# Minibinder variants against a Bacillota LuxR family transcriptional regulator

Target sequence: MYVARQISHEKRAGYLFDNLLSHLILTKCVNLMTLPAALGLSPREVDVLRLVGEGFSNEEIGEKLYLSSGTVRNYVSVLLEKLTLRDRTQLAIFYNKHF

Starting binder sequence: SMTIEEMYKRMLELLAELMELQFKLYYEFGVSPEKIRELNKDLIEAAKNGTSKEMIKAMEKTIEKYKKAMQ

Here is the predicted structure of the unmutated complex.
């Protein structure tokens, strides 16, 4: 393909897609897909963590995930323990820093 | 709200479009590397310091800046 050959040639000849930009974007992509498992989080725990990080209340999270607010509270407690975090605010900060 | 998988897939789609359009800016429209770097400024900041959602929004905005630069 002409376009694909031109991109490959110019990467060697001096023009490259911004290496810093691509590195930053790809690192975020890899982290999104690998970090939950590395932290030992189940898919449901990740859903709760995400919605806490997005600023939803336990009641709102329960509505979105079809869980009672008490069940959501239990998931939040498990997340705090697994991630060694003090409180819900730290949980939200953690999500937004790493995801 | 987007799930983590949805954000991952969206970022890959936007990255591919950014790469294609940046190539066109340089080779087809003759936009200088310095100007392309300027168009990327906000996206680089969002990629360093923003959430994934903020980065996706910045990627979308940068694509629109590229398209305007092709007019």
């Amino acid at each position: 393909m002409y376009v694909a050959r031109q991109i490959s040639h110019e990467k060697r000849a001096g023009y490259l897609f911004d290496n810093l930009l691509s590195h930053l974007i790809l690192t975020k992509c890899v982290n999104l897909m690998t970090l939950p498992a590395a932290l030992g989080l189940s898919p449901r725990e990740v859903d709760v963590l995400r919605l806490v990080g997005e600023g939803f209340s336990n009641e709102e999270i329960g509505e979105k995930l079809y869980l009672s607010s008490g069940t959501v509270r239990n998931y939040v407690s498990v997340l705090l323990e697994k991630l060694t975090l003090r409180d819900r605010t730290q949980l939200a900060i953690f999500y937004n820093k790493h995801f | 709200s987007m799930t983590i998988e949805e954000m991952y897939k969206r970022m890959l789609e936007l990255l591919a479009e950014l790469m294609e359009l940046q190539f066109k800016l340089y080779y087809e429209f003759g936009v200088s590397p310095e100007k392309i770097r300027e168009l990327n400024k906000d996206l680089i900041e969002a990629a360093k310091n923003g959430t994934s959602k903020e980065m996706i929004k910045a990627m979308e905005k940068t694509i629109e800046k590229y398209k305007k630069a092709m007019q």

All structures and binding effects described here were predicted by computation, not measured in a laboratory.

## 1. F23V and T51V

Together, F23V and T51V were predicted to strongly disfavor binding. Binder Phe23 had only grazed target Ile7, and loop residue Thr51 had brushed target Asn96 and Phe99. The variant could not be placed reliably, a setback those faint contacts did not explain. The starting design remained the incumbent.

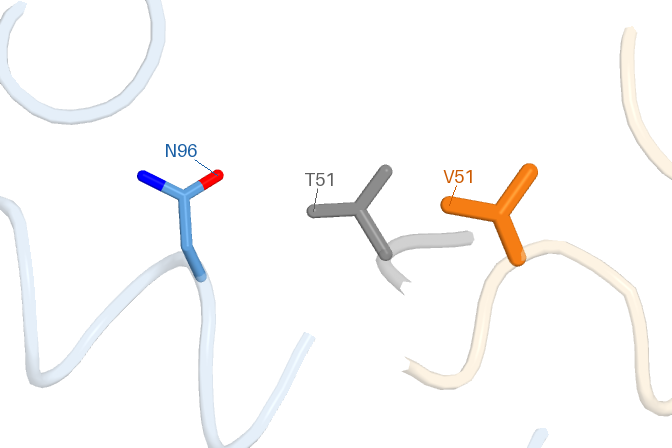
T51V near target Asn96, with the variant laid onto the earlier design's pose (old side chain gray, new one orange, target residues blue). The close-ups each come from a single predicted structure, whose polar contacts are dashed; only those that persist from model to model count as bonds in the text.

## 2. Y8F and T51S

The set Y8F and T51S outperformed the incumbent in the prediction and replaced it. Binder Phe8 lay against target Cys29 and Met33 as tyrosine had, and Ser51 kept threonine's light contacts. Shedding a hydroxyl may have suited that nonpolar patch, but neither swap was tested alone.

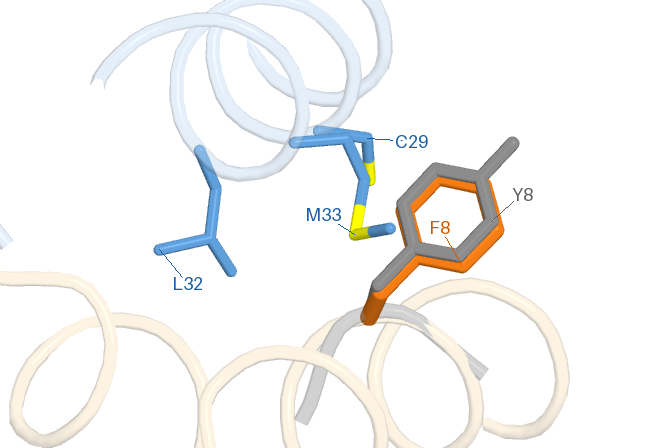
Y8F beside target Cys29, Leu32 and Met33.

## 3. M11V and I36K

With M11V and I36K, the binder was expected to bind about as strongly as the incumbent, which stayed. Binder Val11 still reached target Cys29, and position 36 made no lasting contact before or after. New packing elsewhere, against target Arg12, Tyr15 and Glu54, brought no net gain.

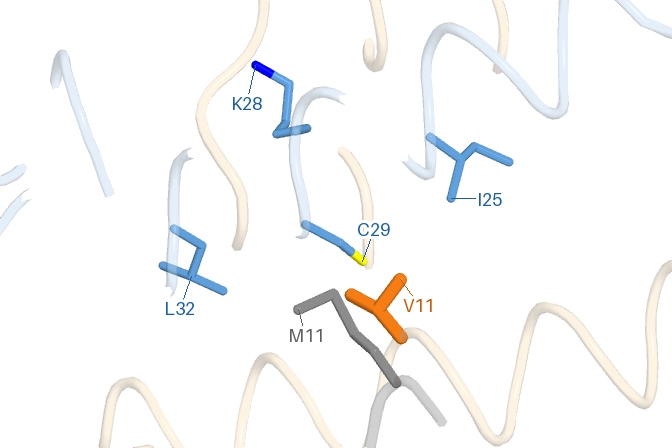
M11V among target Ile25, Lys28, Cys29 and Leu32.

## 4. I36R and K48A

I36R and K48A were computed to disfavor binding and were dropped. Binder Arg36 only skimmed target Tyr15, while Ala48 lost the lysine's packing on target Leu24. Binder Gln22 also left target Phe17. Uncovering these hydrophobic residues may have outweighed the contacts gained elsewhere.

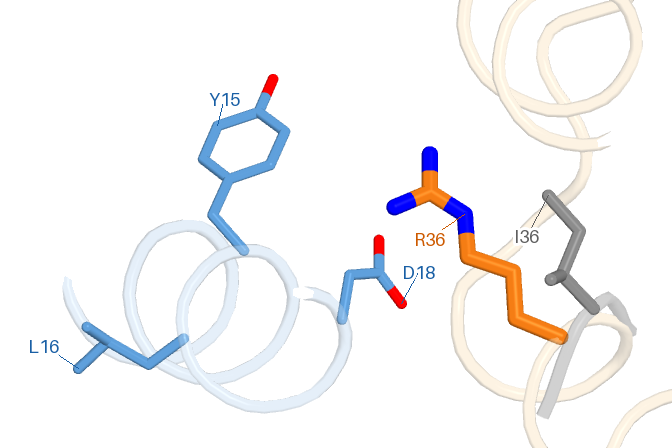
I36R near target Tyr15, Leu16 and Asp18.

## 5. T3Y and Q22W

The pair T3Y and Q22W fell far short of the incumbent in predicted binding. Binder Thr3 had lightly touched target Arg50, and Gln22 had rested on target Phe17. With large rings at both positions, no dependable pose emerged, so crowding was only a possible explanation.

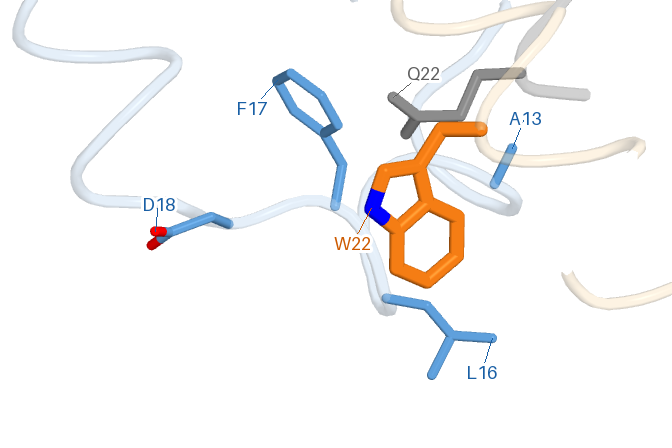
Q22W with target Ala13, Leu16, Phe17 and Asp18.

## 6. M7V and R37I

The variant carrying M7V and R37I was modelled as binding much more weakly than the incumbent. Binder Val7, in the first helix, kept methionine's contact with target Leu32, and position 37 stayed clear of the target. Binder Ile4 gained target Pro36, while Gln22 lost target Phe17. These modest changes did not account for so large a drop.

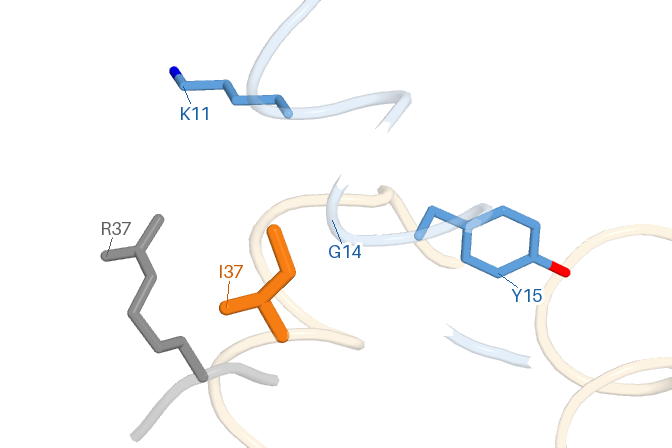
R37I near target Lys11, Gly14 and Tyr15.

## 7. M19V, Q22N, R37H and N40T

M19V, Q22N, R37H and N40T were predicted to disfavor binding heavily. Binder Val19 still met target Phe17, and His37, like arginine, found no stable partner. However, Asn22 now only brushed target Phe17, and Thr40 scarcely reached target Leu21. Looser cover over these two hydrophobic side chains plausibly contributed.

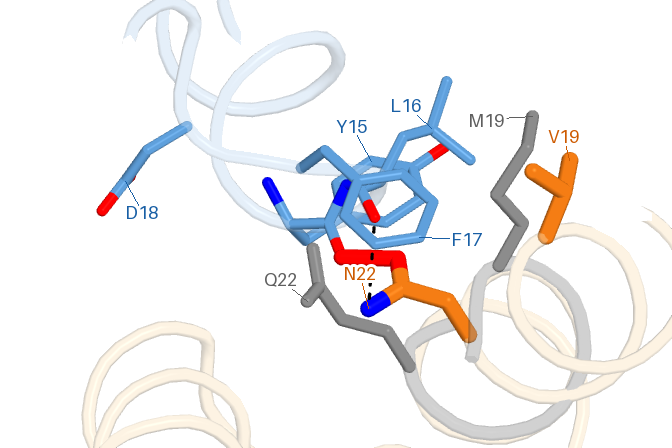
Q22N and M19V beside target Tyr15, Leu16, Phe17 and Asp18.

## 8. T3V, M19L, Y26Q and S52R

The set T3V, M19L, Y26Q and S52R underperformed the incumbent by a wide computed margin. The pose shifted: binder Leu19 moved from target Phe17 to Leu16 and Ser22, Val3 settled on target Arg50, and Gln26 grazed target Tyr15.

Binder Arg52 kept the backbone hydrogen bond with target Phe99 but lacked serine's additional bond to that backbone. Binder Ser1 also lost its hydrogen bonds to target Arg50 and Glu54, so polar anchoring appeared to suffer at both sites.

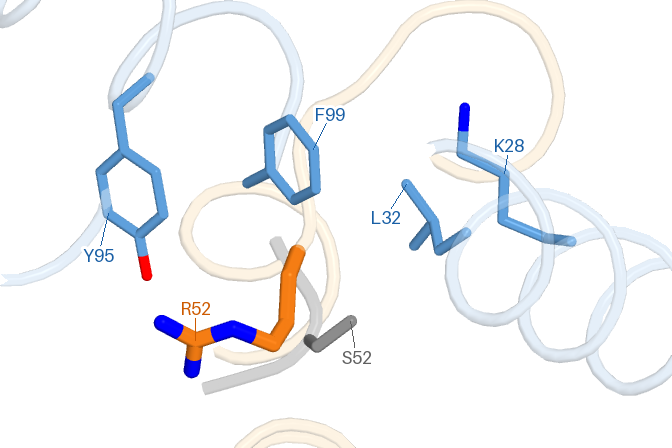
S52R among target Lys28, Leu32, Tyr95 and Phe99.

## 9. T3W, I4M, L15V and Q22F

With T3W, I4M, L15V and Q22F, predicted binding was far weaker than the incumbent's, and no credible complex was obtained. Binder Ile4 had fitted against target Leu32, Val46 and Phe99, Leu15 against target Phe17, Ile25 and Leu26, and Gln22 against target Phe17. Reshaping so much of the first helix's binding face may have spoiled the fit.

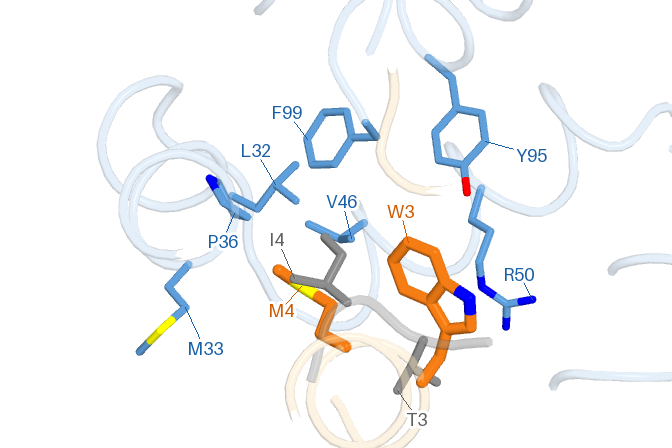
I4M and T3W with target Leu32, Met33, Pro36, Val46, Arg50, Tyr95 and Phe99.

## 10. M2R, E5D, L43F and S52I

M2R, E5D, L43F and S52I sharply disfavored binding in the model, leaving the pose uncertain. Binder Met2 and Glu5 had been marginal contacts, whereas Leu43 had covered target Leu21 and Ser52 had hydrogen-bonded to the backbone of target Phe99. The latter two were plausible trouble spots, though neither was isolated.

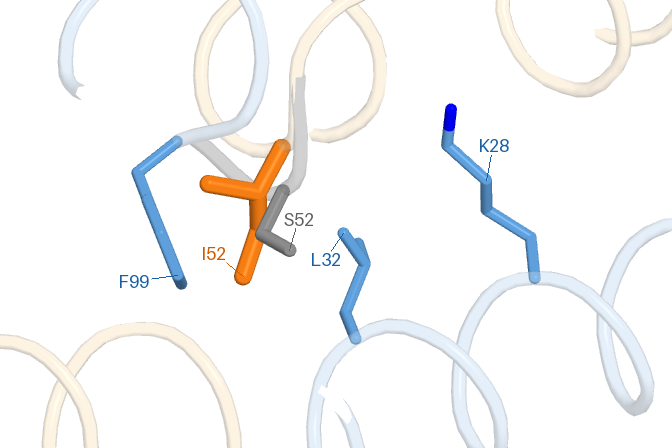
S52I near target Lys28, Leu32 and Phe99.

## 11. T3V and P33I

The pair T3V and P33I was predicted to underperform the incumbent. Binder Val3 pressed more closely on target Arg50, and position 33 traded target Tyr15 for Leu16. Binder Ser1 exchanged its hydrogen bonds to target Arg50 and Glu54 for one to Asp47, and Ile4 lost target Phe99. Both variants containing T3V lost those Ser1 bonds, suggesting that it unsettled the binder's N-terminus.

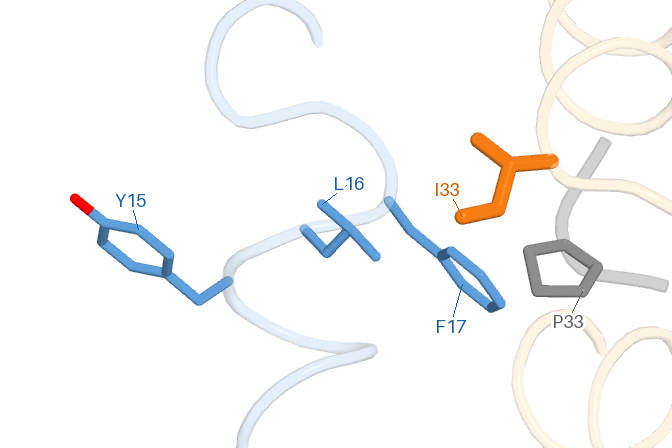
P33I beside target Tyr15, Leu16 and Phe17.

## 12. K9E, R37K, A47V and S52L

The variant with K9E, R37K, A47V and S52L was expected to bind more strongly and became the incumbent. Binder Glu9 stayed off the target, and Lys37 only brushed target Phe17. Binder Val47 extended alanine's contact with target Leu24 to Ile25 and made a backbone hydrogen bond to target Lys28.

Binder Leu52 packed against target Leu32 and Phe99 and formed backbone bonds with His98 and Phe99. Binder Met7, Ser51 and Lys53 also engaged target Phe99, while Ile4 and Met7 released target Leu32. A firmer hold on the target's C-terminus may have driven the gain, although the swaps were not separated.

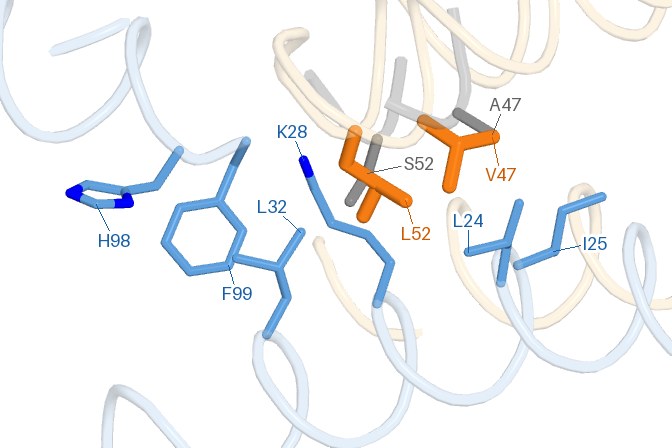
S52L and A47V among target Leu24, Ile25, Lys28, Leu32, His98 and Phe99.

## 13. M11A and F23K

M11A and F23K were predicted to strongly favor binding, and this variant took over as the incumbent. Binder Ala11 retained only a trace of methionine's contact with target Cys29, and position 23 had no persistent partner either way. The contacts did not explain the gain. A small residue at 11 may have let neighbors seat better, though valine there had brought no benefit alongside I36K.

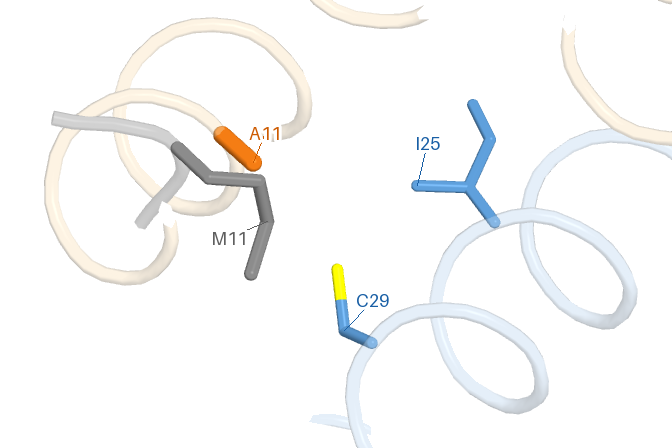
M11A near target Ile25 and Cys29.

## 14. L43K, A46L, K53E and M59R

The set L43K, A46L, K53E and M59R trailed the incumbent badly in the prediction and yielded no trustworthy pose. Binder Leu43 and Met59 had covered target Leu21 and Ile25, Ala46 had grazed target Lys28, and Lys53 had held target Phe99. Placing charges against the two aliphatic target residues was a likely cost.

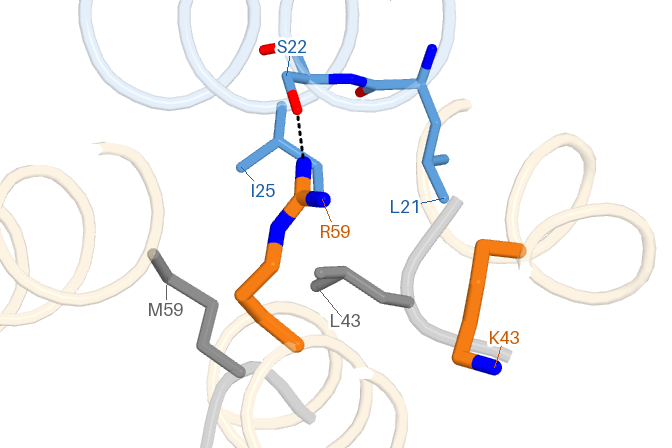
M59R and L43K with target Leu21, Ser22 and Ile25.

## 15. M2L, I4L, L43V and L52I

With M2L, I4L, L43V and L52I, the binder was computed to bind more weakly than the incumbent. Binder Leu2 remained peripheral, Val43 kept target Leu21, and Leu4 exchanged target Tyr95 for Met33 and Val46. Binder Ile52 preserved leucine's packing but lost the backbone bond with target Phe99. Branching close to the backbone may have hindered that pairing.

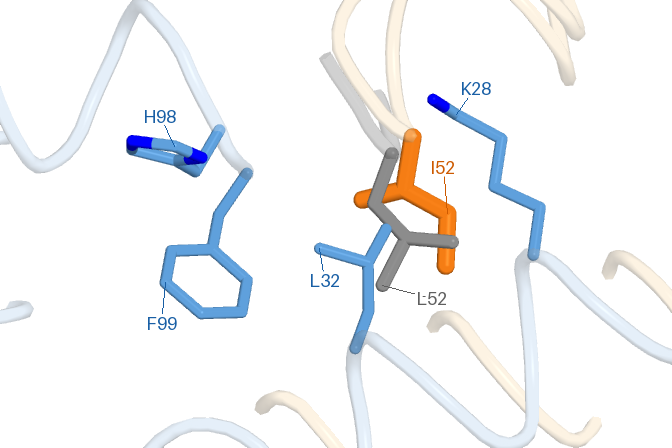
L52I beside target Lys28, Leu32, His98 and Phe99.

## 16. Y26V and M59Y

Y26V and M59Y were modelled as greatly disfavoring binding. Binder position 26 had no consistent contact before or after, and Tyr59 met target Ile25 as methionine had. Only the contact between binder Pro33 and target Phe17 disappeared, which left the size of the loss unexplained.

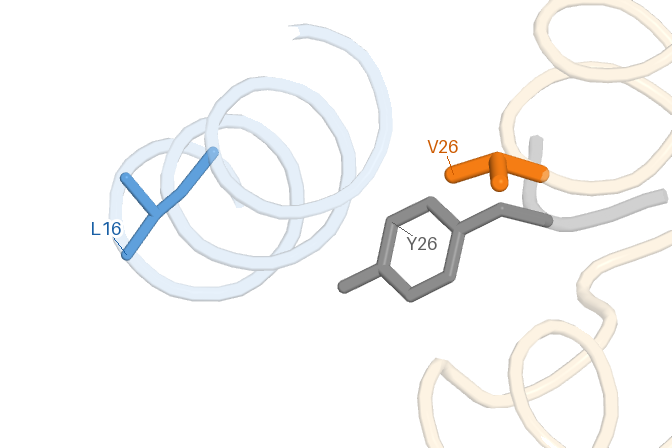
Y26V near target Leu16.

## 17. S51T and K53R

The pair S51T and K53R underperformed the incumbent in computed binding. Binder Thr51 added target His98 to its contact with Phe99, and Arg53 kept lysine's interactions, but Val47 no longer packed on target Lys28. Together with the earlier threonine and valine results, this hinted that the loop preferred an unbranched residue at 51.

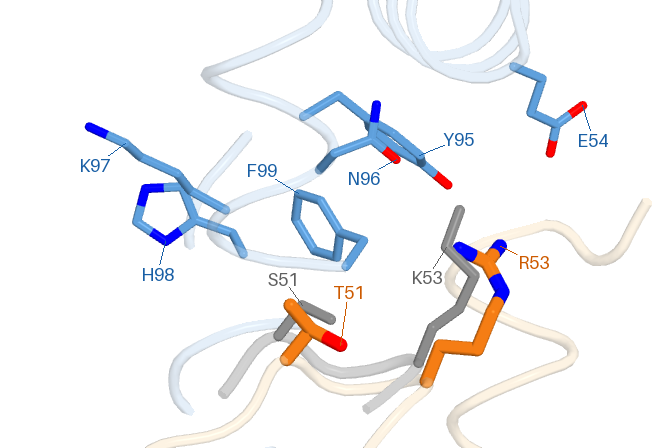
S51T and K53R with target Glu54, Tyr95, Asn96, Lys97, His98 and Phe99.

## 18. K53R and M55Y

The variant bearing K53R and M55Y was predicted to bind far more weakly than the incumbent. Binder Arg53 again held target Phe99, but Tyr55 left target Ile25 for Lys28 and Leu32. Binder Val47 lost its packing on target Ile25 and Lys28, and Ile36 lost target Phe17. The bulky ring may have pushed the second helix away, despite new contacts along the first.

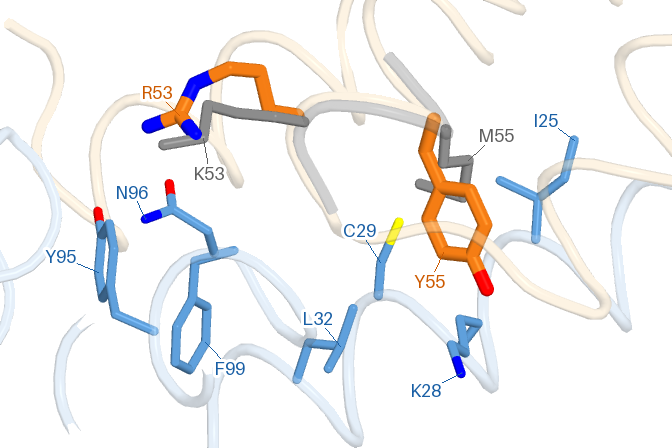
K53R and M55Y among target Ile25, Lys28, Cys29, Leu32, Tyr95, Asn96 and Phe99.

## 19. F8E and L18A

F8E and L18A were expected to disfavor binding and were not kept. Binder Glu8 still reached target Cys29 and Met33 but lost Leu32, and Ala18 gave up a faint contact with target Ile25. Packing on target Phe17 and Lys28 also thinned. A carboxylate probably suited the nonpolar patch less well than phenylalanine had.

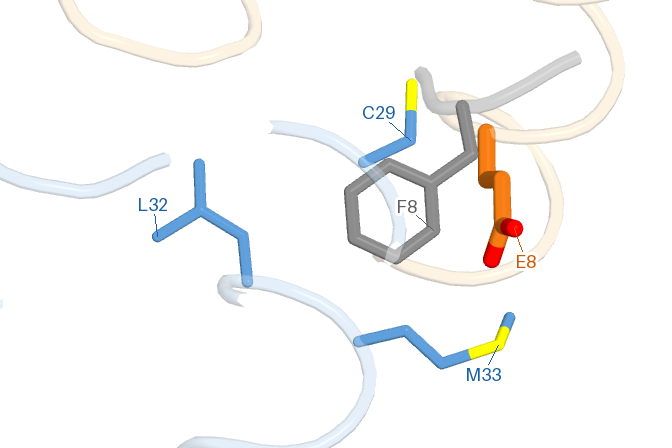
F8E beside target Cys29, Leu32 and Met33.

## The final design and what the target favors

The best design was variant 13, which carried Y8F, K9E, M11A, F23K, R37K, A47V, T51S and S52L. It was predicted to bind far better than the start, with a confidently modelled interface.

Final binder sequence: SMTIEEMFERALELLAELMELQKKLYYEFGVSPEKIKELNKDLIEAVKNGSLKEMIKAMEKTIEKYKKAMQ

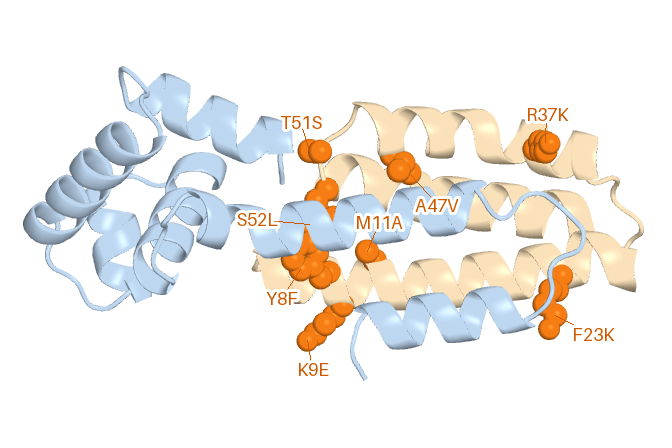
The final complex, with the target pale blue, the binder pale orange and the side chains that differ from the start as orange spheres.

The predictions favored nonpolar cover along the target helix from Leu21 to Met33. Binder Phe8 covered target Cys29, Leu32 and Met33, while Leu43 covered target Leu21. Binder Leu15, Val47, Met55 and Met59 converged on target Ile25, and Gln22, Pro33 and Ile36 met the target's loop residue Phe17.

They also favored a grip on target Phe99, with packing from binder Ile4, Met7 and Ser51, and both packing and backbone pairing from Leu52 and Lys53. Binder Ser1 hydrogen-bonded to target Arg50 and Glu54, and the backbones of Val47 and Gly50 to target Lys28. Alanine at binder position 11 and lysine at 23 were favored as a pair, for reasons that remained unclear.

Because every variant combined swaps, the cautions stayed tentative. In the binder, the predictions argued against charges at 8, 43 and 59, aromatic rings at 3, 22, 43, 55 and 59, beta-branched residues at 51 and 52, and swaps that disturbed Ser1's hydrogen bonds.